Biochemist: Let's work through a nanobody against the DUF4351 domain-containing protein from Oscillatoriales. Residues are counted straight along each chain shown, not by an antibody numbering scheme.
Target sequence: MPFMTSFEIDGRLKSSRESVIAVLETRFGSVPDACQEQVNRLEDLTLLQQLLKQAVTVASIAAFEEILADI
Starting nanobody: QVQLQESGGGLVQAGDSLRLSCAASGRIISIILMGWFRQAPGKEREFVAASDDTPDYADSVKGRFTISRNNAKNTVYLQMNSLKPEDTAVYYCVALVTYYDDDSGYDKIGLYWGQGTQVTVSS

Predicted structure:
């Protein structure tokens, strides 16, 4: 595993969270504050990339919120 | 930073086939996912198909539509067989792309949409 500094990890987490929210905003307009808060608390880059793909494909914001509830 | 160019739409009869293409260009490090959405008159834009590692399809198109990619050309295709009047819509290409952001000095991910191509299926 290549070494990343905590600064680099934090930067990737922030960018990944912003991307998930931006995709949802593009598709659905507004994103509920609770949904944004849940995404912004995530600290797993792999999970965020999976959520990013799901943000593109889900049928509704409610469907995305259900995915968030199961994690 | 990234542009999507769609082609292949048109007017066809029920039962016909069409093949849509969408090429991504610009500052691209990698393409995470490419796919298609559609919007019929008076309806919301809906998911049709997406390809990352494995293809995923809306139930209404399974068995009739096939998504494929040419990664060397940053191009996604949608083969649409057995077309029905219900498939009439503007079809939008979508791409989830990693690019280098000069301002931050980091790779970033952006979602990009094409301008759409009209598919009309007459009975």
């Amino acid at each position: 595993m290549p070494f990343m500094t905590s600064f680099e990890i934090d930067g990737r987490l922030k960018s990944s969270r912003e991307s998930v929210i931006a995709v949802l905003e593009t598709r659905f307009g507004s994103v509920p504050d609770a949904c944004q808060e849940q995404v912004n608390r995530l600290e797993d880059l792999t999970l965020l990339q999976q959520l990013l793909k799901q943000a593109v494909t889900v049928a509704s914001i409610a469907a995305f919120e259900e995915i968030l509830a199961d994690i | 930073q990234v542009q999507l160019q769609e082609s292949g739409g048109g007017l066809v009869q029920a039962g016909d086939s069409l093949r849509l293409s969408c090429a991504a260009s610009g500052r691209i490090i990698s393409i995470i996912l490419m796919g298609w959405f559609r919007q019929a008159p008076g309806k919301e834009r809906e998911f049709v198909a997406a390809s990352d590692d494995t293809p995923d399809y809306a139930d209404s198109v399974k068995g009739r539509f096939t998504i494929s990619r040419n990664n060397a050309k940053n191009t996604v295709y949608l083969q649409m067989n057995s077309l029905k009047p219900e498939d009439t819509a503007v079809y939008y290409c979508v791409a989830l792309v990693t690019y280098y952001d000069d301002d931050s000095g980091y790779d970033k991910i952006g979602l990009y949409w094409g301008q759409g191509t009209q598919v009309t299926v007459s009975s």
How does this starting design sit on the target?

Structural biologist: In the model it lies across helical parts of the target. From the binder's CDR1, I32 and L33 rest on target K53. In CDR2, D52 forms a salt bridge with that same lysine. In CDR3, L96 lies against target L52 and V56, L111 against V23, and Y106 against F7, while I109 touches L52 and its backbone hydrogen-bonds to S19. The framework helps too: F37 reaches R27 and V56, F47 reaches T57, and W113 reaches T26. All of this is computed: both the structures and the binding outcomes are estimates from predicted interfaces, and nothing has been measured. Each variant is compared with the template, the best design so far, which changes only when a variant beats it.

Biochemist: Start with CDR2. What happens with D52→A, which removes an acidic side chain?

Structural biologist: It is predicted to be tolerated, with no real change, so the template stays as it was. D52 had its salt bridge with target K53; A52 still touches that lysine but carries no charge. Binder D53 now forms a salt bridge with K53, which may cover the loss. Elsewhere, L33 gains V56, while F37 loses V56, L111 loses V23 and I109 loses its backbone hydrogen bond to S19.

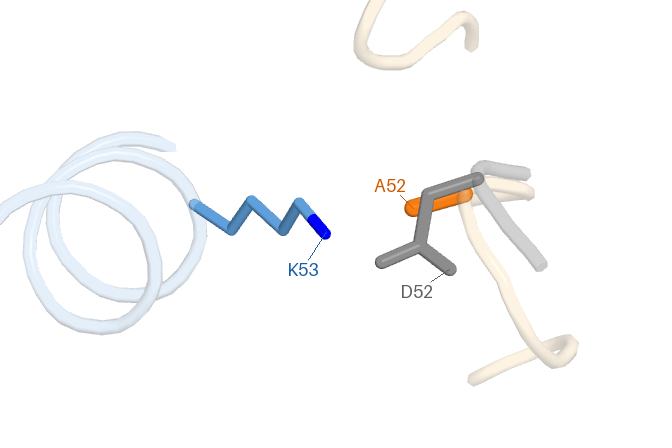
D52→A in close-up beside target K53, with the old side chain in gray, the new one in orange and the target residue in blue. Dashes in these pictures mark polar contacts in a single prediction; a bond that most other predictions lack is treated as absent in the text.

Biochemist: And its neighbor, D53→F, an aromatic ring in place of an acid?

Structural biologist: The calculation is neutral on this one, and the template is kept. D53 only grazed target K53 in the starting design, and F53 does no more. With so little contact before or after, the side chain here probably has little influence. F37's contact with V56 and I109's backbone hydrogen bond to S19 disappear, without a visible penalty.

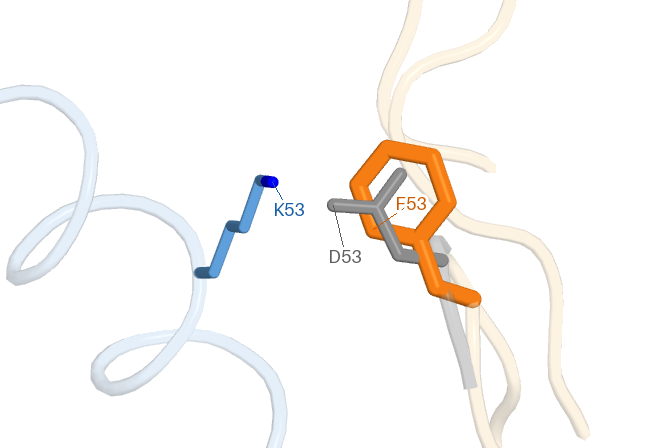
D53→F in close-up, with target K53.

Biochemist: Now CDR3. K108→Q trades a positive charge for a neutral polar group. Does that matter?

Structural biologist: Hardly: the predicted effect is close to zero, and K108 stays in the template. The lysine made only slight contact with target S15, whereas Q108 hydrogen-bonds to it. One polar contact at this spot seems to add little to the predicted binding.

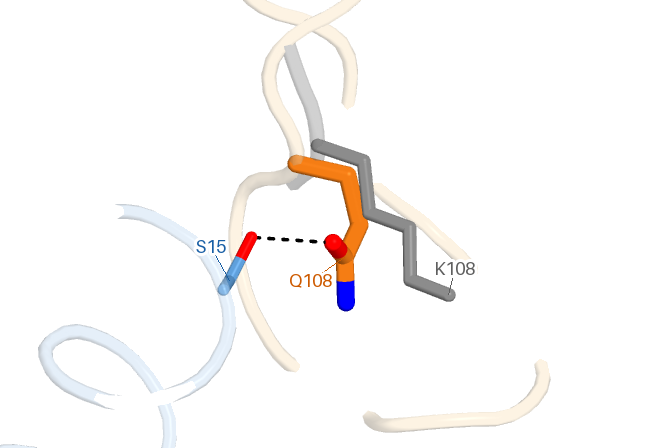
K108→Q in close-up, with target S15.

Biochemist: In CDR1, what about I32→Q, polar in place of greasy?

Structural biologist: Tolerated, according to the prediction, with no gain to carry forward. I32 rested on target K53, and Q32 only brushes it. That greasy contact with a lysine is perhaps worth little, since weakening it costs nothing noticeable.

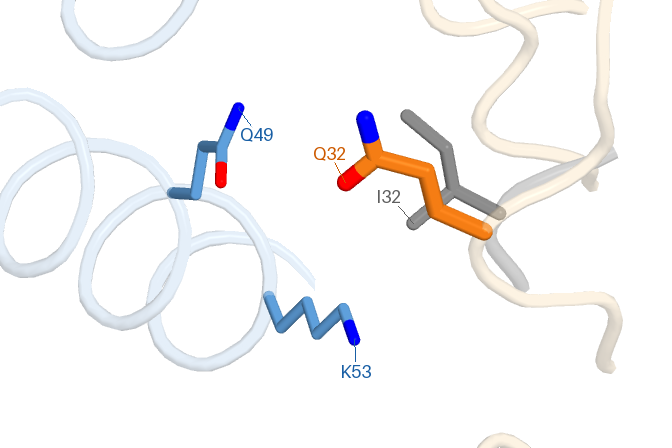
I32→Q in close-up, with target Q49 and K53.

Biochemist: Same position, but staying hydrophobic: I32→L?

Structural biologist: Again the calculation sees no meaningful difference, and the template is unchanged. L32 leaves target K53 and settles on Q49 instead. Both are polar residues, so the exchange plausibly comes out even.

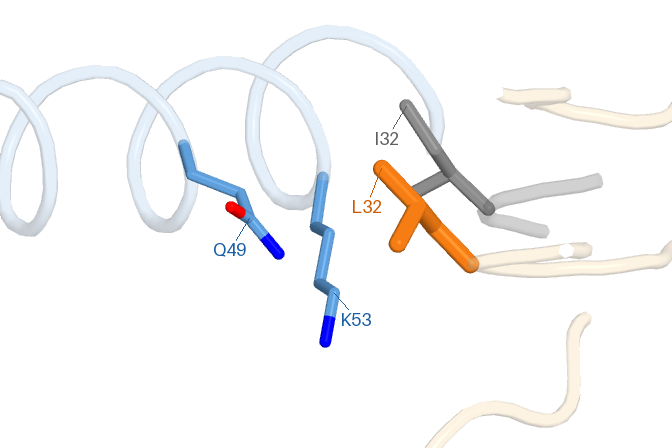
I32→L in close-up, with target Q49 and K53.

Biochemist: L96 is in CDR3. What does L96→R do, with its long, charged side chain?

Structural biologist: It is strongly disfavored by the calculation, and L96 stays. The leucine lay against target L52 and V56, two hydrophobic residues. With R96, the model no longer settles on a trustworthy binding arrangement, so there are no new contacts to interpret. A likely reason is that a positive charge is poorly suited to a greasy surface.

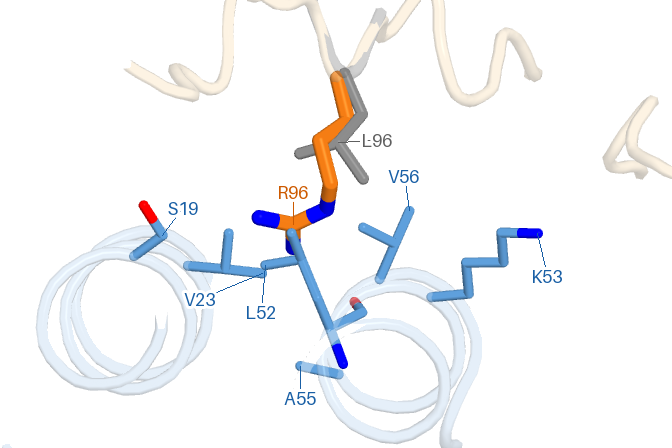
L96→R in close-up, laid onto the earlier design's pose, with target S19, V23, L52, K53, A55 and V56.

Biochemist: Then a gentler change there, paired with another in the same loop: L96→V together with S104→D?

Structural biologist: The pair is predicted to be damaging, though less severely than L96→R, and neither swap is kept. V96 still touches target L52 but loses V56. Position 104 has no steady target contact as serine or as aspartate. Valine's smaller side chain may fill the site less well, but the two swaps were not tested apart, so the blame can't be assigned.

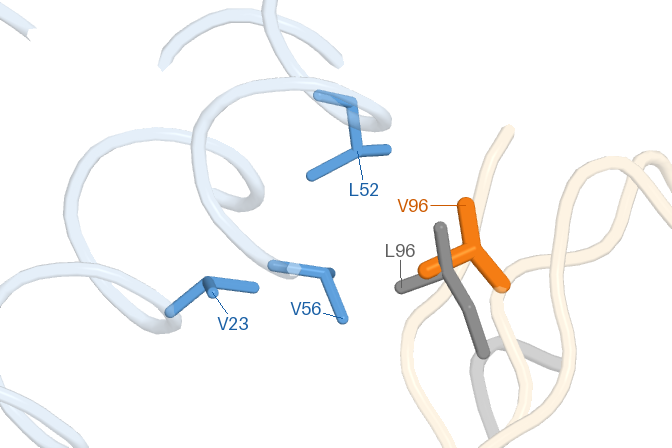
L96→V in close-up, with target V23, L52 and V56.

Biochemist: Back to CDR2 for a small change, A50→S. It adds just a hydroxyl.

Structural biologist: This one is favored by the calculation, so S50 joins the template. The contacts don't explain why. Residue 50 only skims target T57, before and after. L111 gains R27, but I32 loses K53, F37 loses V56, and I109 loses its backbone hydrogen bond to S19. On paper, that is more lost than gained.

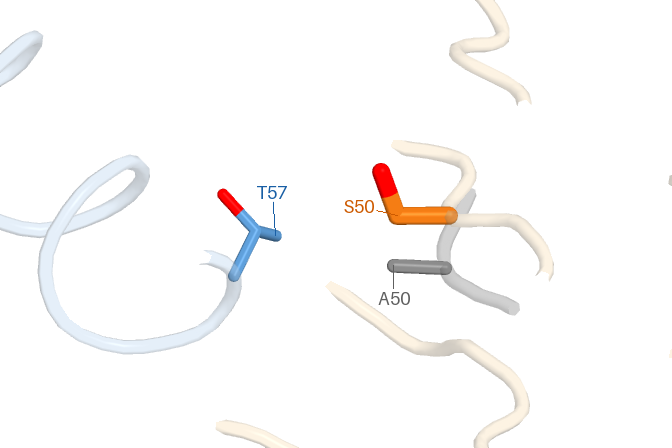
A50→S in close-up, with target T57.

Biochemist: With S50 in place, how does D53→E fare? It keeps the charge on a longer side chain.

Structural biologist: It makes no clear difference in the prediction, and D53 remains. In this template D53 forms a salt bridge with target K53, while E53 makes only passing contact. Phenylalanine was also tolerated here on the starting design, so this salt bridge is probably not a major contributor.

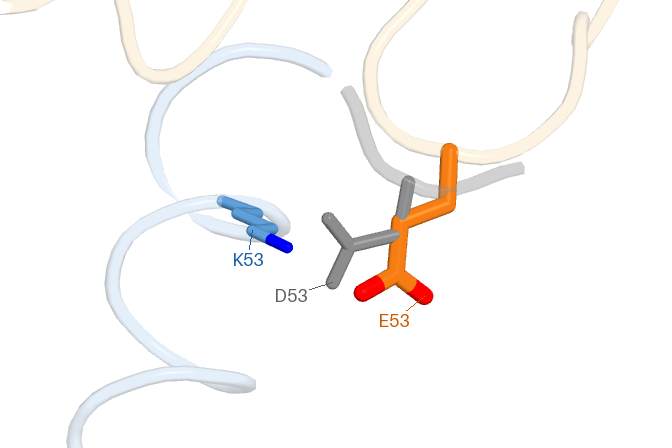
D53→E in close-up, with target K53.

Biochemist: And D52→Q, which keeps a polar side chain but drops the charge?

Structural biologist: The predicted effect is negative, so D52 stays. Q52 still touches target K53, but the salt bridge is gone. The binder also settles differently, with L33 gaining V56 and I109 losing S19. Lost charge may contribute, but it can't be the whole story: D52→A lost it too and was tolerated, though on the earlier template.

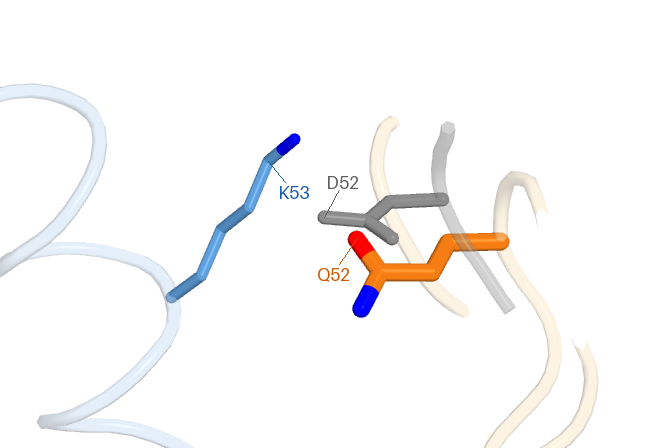
D52→Q in close-up, with target K53.

Biochemist: At position 109 in CDR3, what about I109→L, the same atoms branched differently?

Structural biologist: Disfavored, so the isoleucine is retained. Locally it looks like a gain: I109 touched target S19, and L109 touches both S19 and L52. I32 also regains K53. However, L111 loses T26 and R27. The changed side-chain shape may disturb its neighbor in the loop, though that is only an inference.

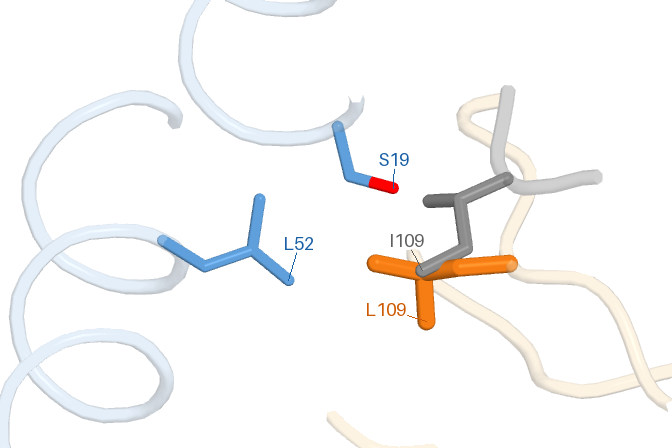
I109→L in close-up, with target S19 and L52.

Biochemist: Position 32 accepted glutamine and leucine. Does it accept a charge, with I32→D?

Structural biologist: No, it is predicted to be damaging, and I32 stays. The isoleucine made light contact with target L52 and K53; D32 hydrogen-bonds to Q49 instead. The whole pose moves: F37 gains V56, L96 gains K53 and Y106 gains F7, but I109 loses S19, and L111 loses T26 and R27. Uncharged glutamine was tolerated on the earlier template, so the negative charge itself may be the problem.

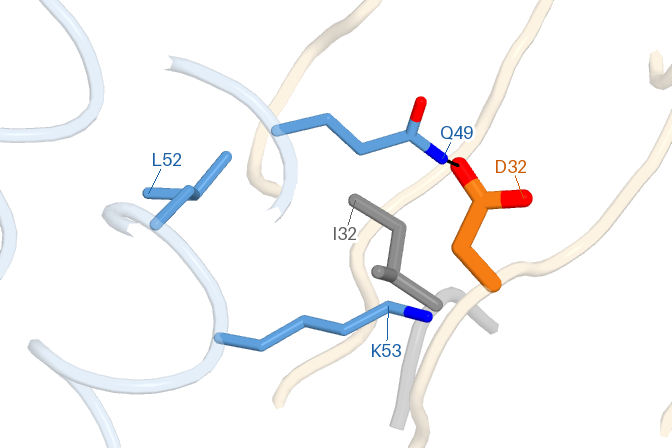
I32→D in close-up, with target Q49, L52 and K53.

Biochemist: How much does the side chain at 111 matter? L111→G removes it altogether.

Structural biologist: The calculation disfavors this heavily, and L111 is kept. In the template, that CDR3 leucine touches target T26, R27 and V56. With G111, the prediction gives no dependable placement of the binder. Most likely, the lost hydrophobic bulk leaves a gap that nothing else fills.

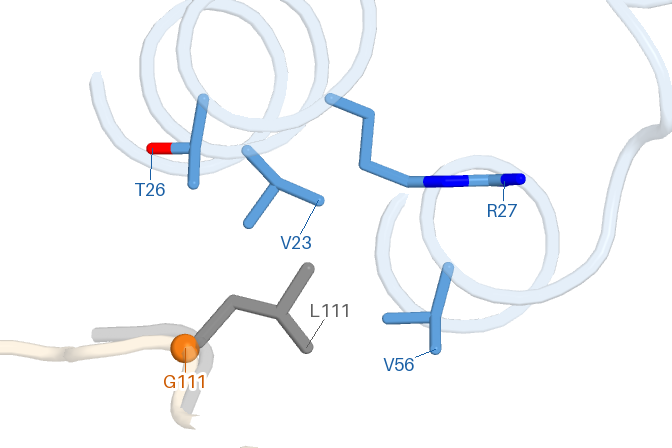
L111→G in close-up, laid onto the earlier design's pose, with target V23, T26, R27 and V56.

Biochemist: In CDR1, what does L33→V do, hydrophobic but shorter?

Structural biologist: Its predicted effect is negative, and L33 stays. The leucine rested on target K53, whereas V33 meets V56. I32 picks up K53, and I109 gives up S19. Although V33 finds a greasy partner, its smaller size may leave the site less well filled.

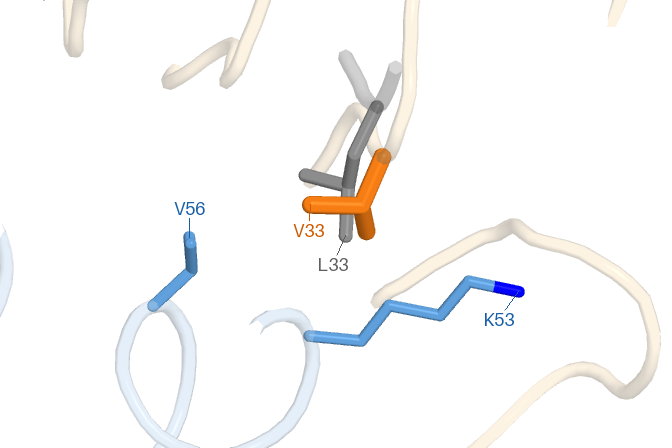
L33→V in close-up, with target K53 and V56.

Biochemist: Serine is now at position 50. Would S50→N, larger and still polar, do as well?

Structural biologist: It is predicted to be damaging, so S50 is retained. Both residues make only marginal contact with target T57, and no other contact change is seen. Asparagine's extra bulk may be unwelcome here, but the contacts alone don't show it.

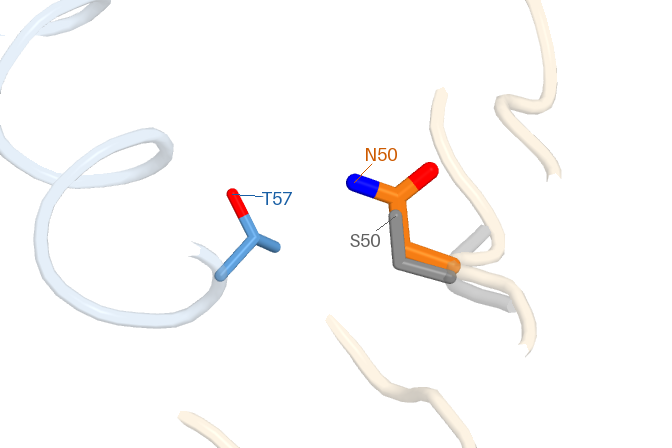
S50→N in close-up, with target T57.

Biochemist: And L33→Q, similar in length to leucine but polar?

Structural biologist: Strongly disfavored, and the template doesn't change. L33 rested on target K53; with Q33, the model finds no reliable pose to read. Valine at this position was less harmful than glutamine, which suggests that hydrophobic character matters here as well as size.

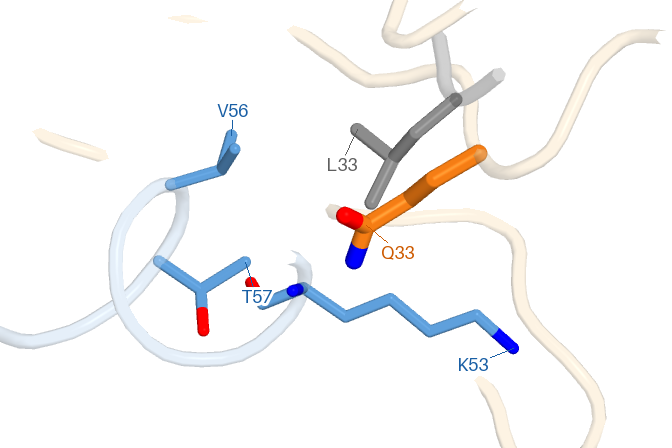
L33→Q in close-up, with target K53, V56 and T57.

Biochemist: Next, two CDR3 swaps together: Y106→R and I109→V. What does the pair do?

Structural biologist: The calculation favors it, so R106 and V109 both enter the template. Position 106 has no steady target contact before or after. V109 touches target S19 and L52, where I109 touched only S19, and I32 regains K53. Yet I109→L brought those same gains and was disfavored, so they don't explain the result. Nor can the credit be divided between the two swaps.

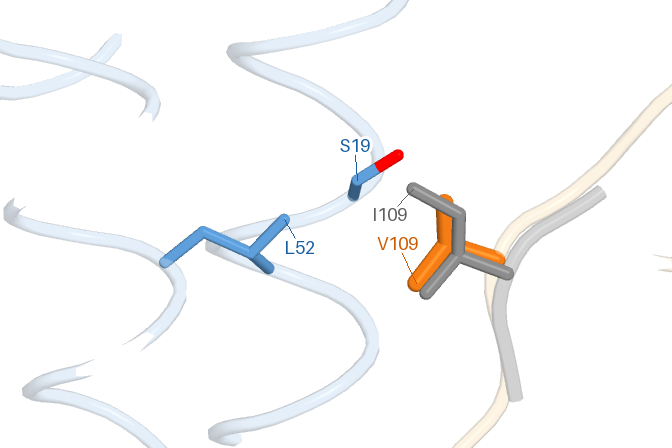
I109→V in close-up, with target S19 and L52.

Biochemist: Now L111→F, putting an aromatic ring where glycine failed?

Structural biologist: It is predicted to be advantageous, and F111 is carried forward. L111 touched target T26, R27 and V56; F111 touches V23, T26 and R27. The binder shifts, so that L33, F37 and F47 all meet V56, while I32, L33 and D52 give up their packing against K53. The larger hydrophobic ring probably covers more of this surface.

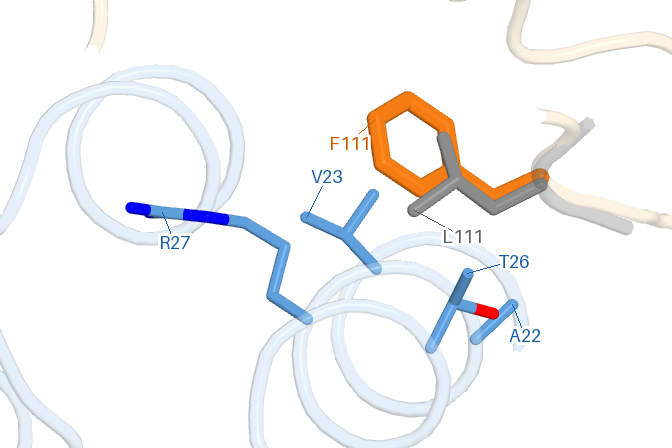
L111→F in close-up, with the old binder laid onto the new pose and target A22, V23, T26 and R27 shown.

Biochemist: What about larger aromatics at both CDR3 sites, L96→W with F111→Y?

Structural biologist: The pair is predicted to be severely damaging, and neither swap is kept. In the template, L96 touches target S19, V23 and L52, and F111 touches V23, T26 and R27. With both changed, no believable pose emerges. Tryptophan's bulk or tyrosine's hydroxyl could be at fault, but the pair can't tell us which.

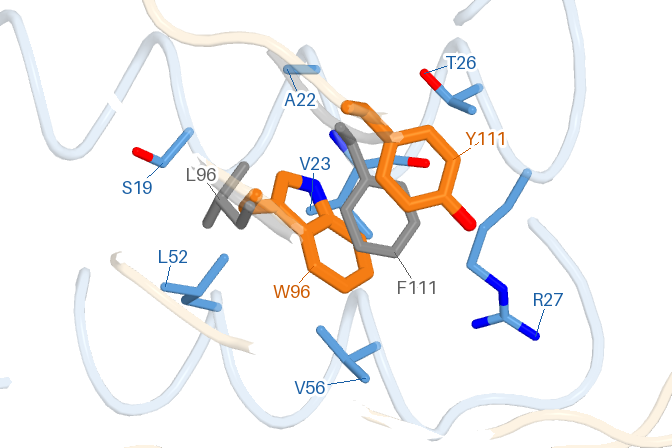
L96→W and F111→Y in close-up, laid onto the earlier design's pose, with target S19, A22, V23, T26, R27, L52 and V56.

Biochemist: So which design ends up best, and how does it sit?

Structural biologist: The template carrying S50, R106, V109 and F111 does, and it is strongly favored over the starting design by the calculation.
Final nanobody: QVQLQESGGGLVQAGDSLRLSCAASGRIISIILMGWFRQAPGKEREFVASSDDTPDYADSVKGRFTISRNNAKNTVYLQMNSLKPEDTAVYYCVALVTYYDDDSGRDKVGFYWGQGTQVTVSS
Its modelled interface is confident. Binder L33, F37 and F47 gather on target V56, L96 reaches S19, V23 and L52, and F111 and W113 cover T26 and R27. D52 and D56 form salt bridges with K53, and T54 hydrogen-bonds to it. One blemish is R106, which lies near K14, a like charge.

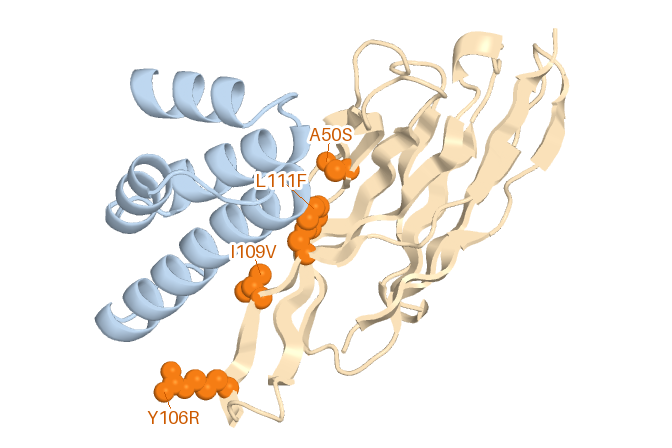
The whole final complex, with the target in pale blue, the binder in pale orange and the side chains that differ from the start as orange spheres.

Biochemist: What does this target want from a binder, then?

Structural biologist: The predictions favor a hydrophobic core facing target V23, L52 and V56, and extending over T26 and R27. At 111, they favor a large hydrophobic side chain: phenylalanine over leucine, and never glycine. At 96, leucine is the safest choice. Arginine is clearly disfavored, while valine and tryptophan were tried only alongside other swaps. At 33, keep leucine, because valine is worse and glutamine much worse.

Biochemist: And around the edges?

Structural biologist: Near target K53, acidic residues suit the charge, but no single one is proven essential: D53 can be replaced, and D52 gave mixed results. Position 32 accepts isoleucine, leucine or glutamine, but not aspartate. Position 50 favors small serine over alanine or asparagine. At 109, leucine is disfavored; valine succeeded only together with R106, so that credit stays shared. Position 108 seems free to vary. Above all, avoid putting charge or polarity into the greasy center, or stripping away its bulk.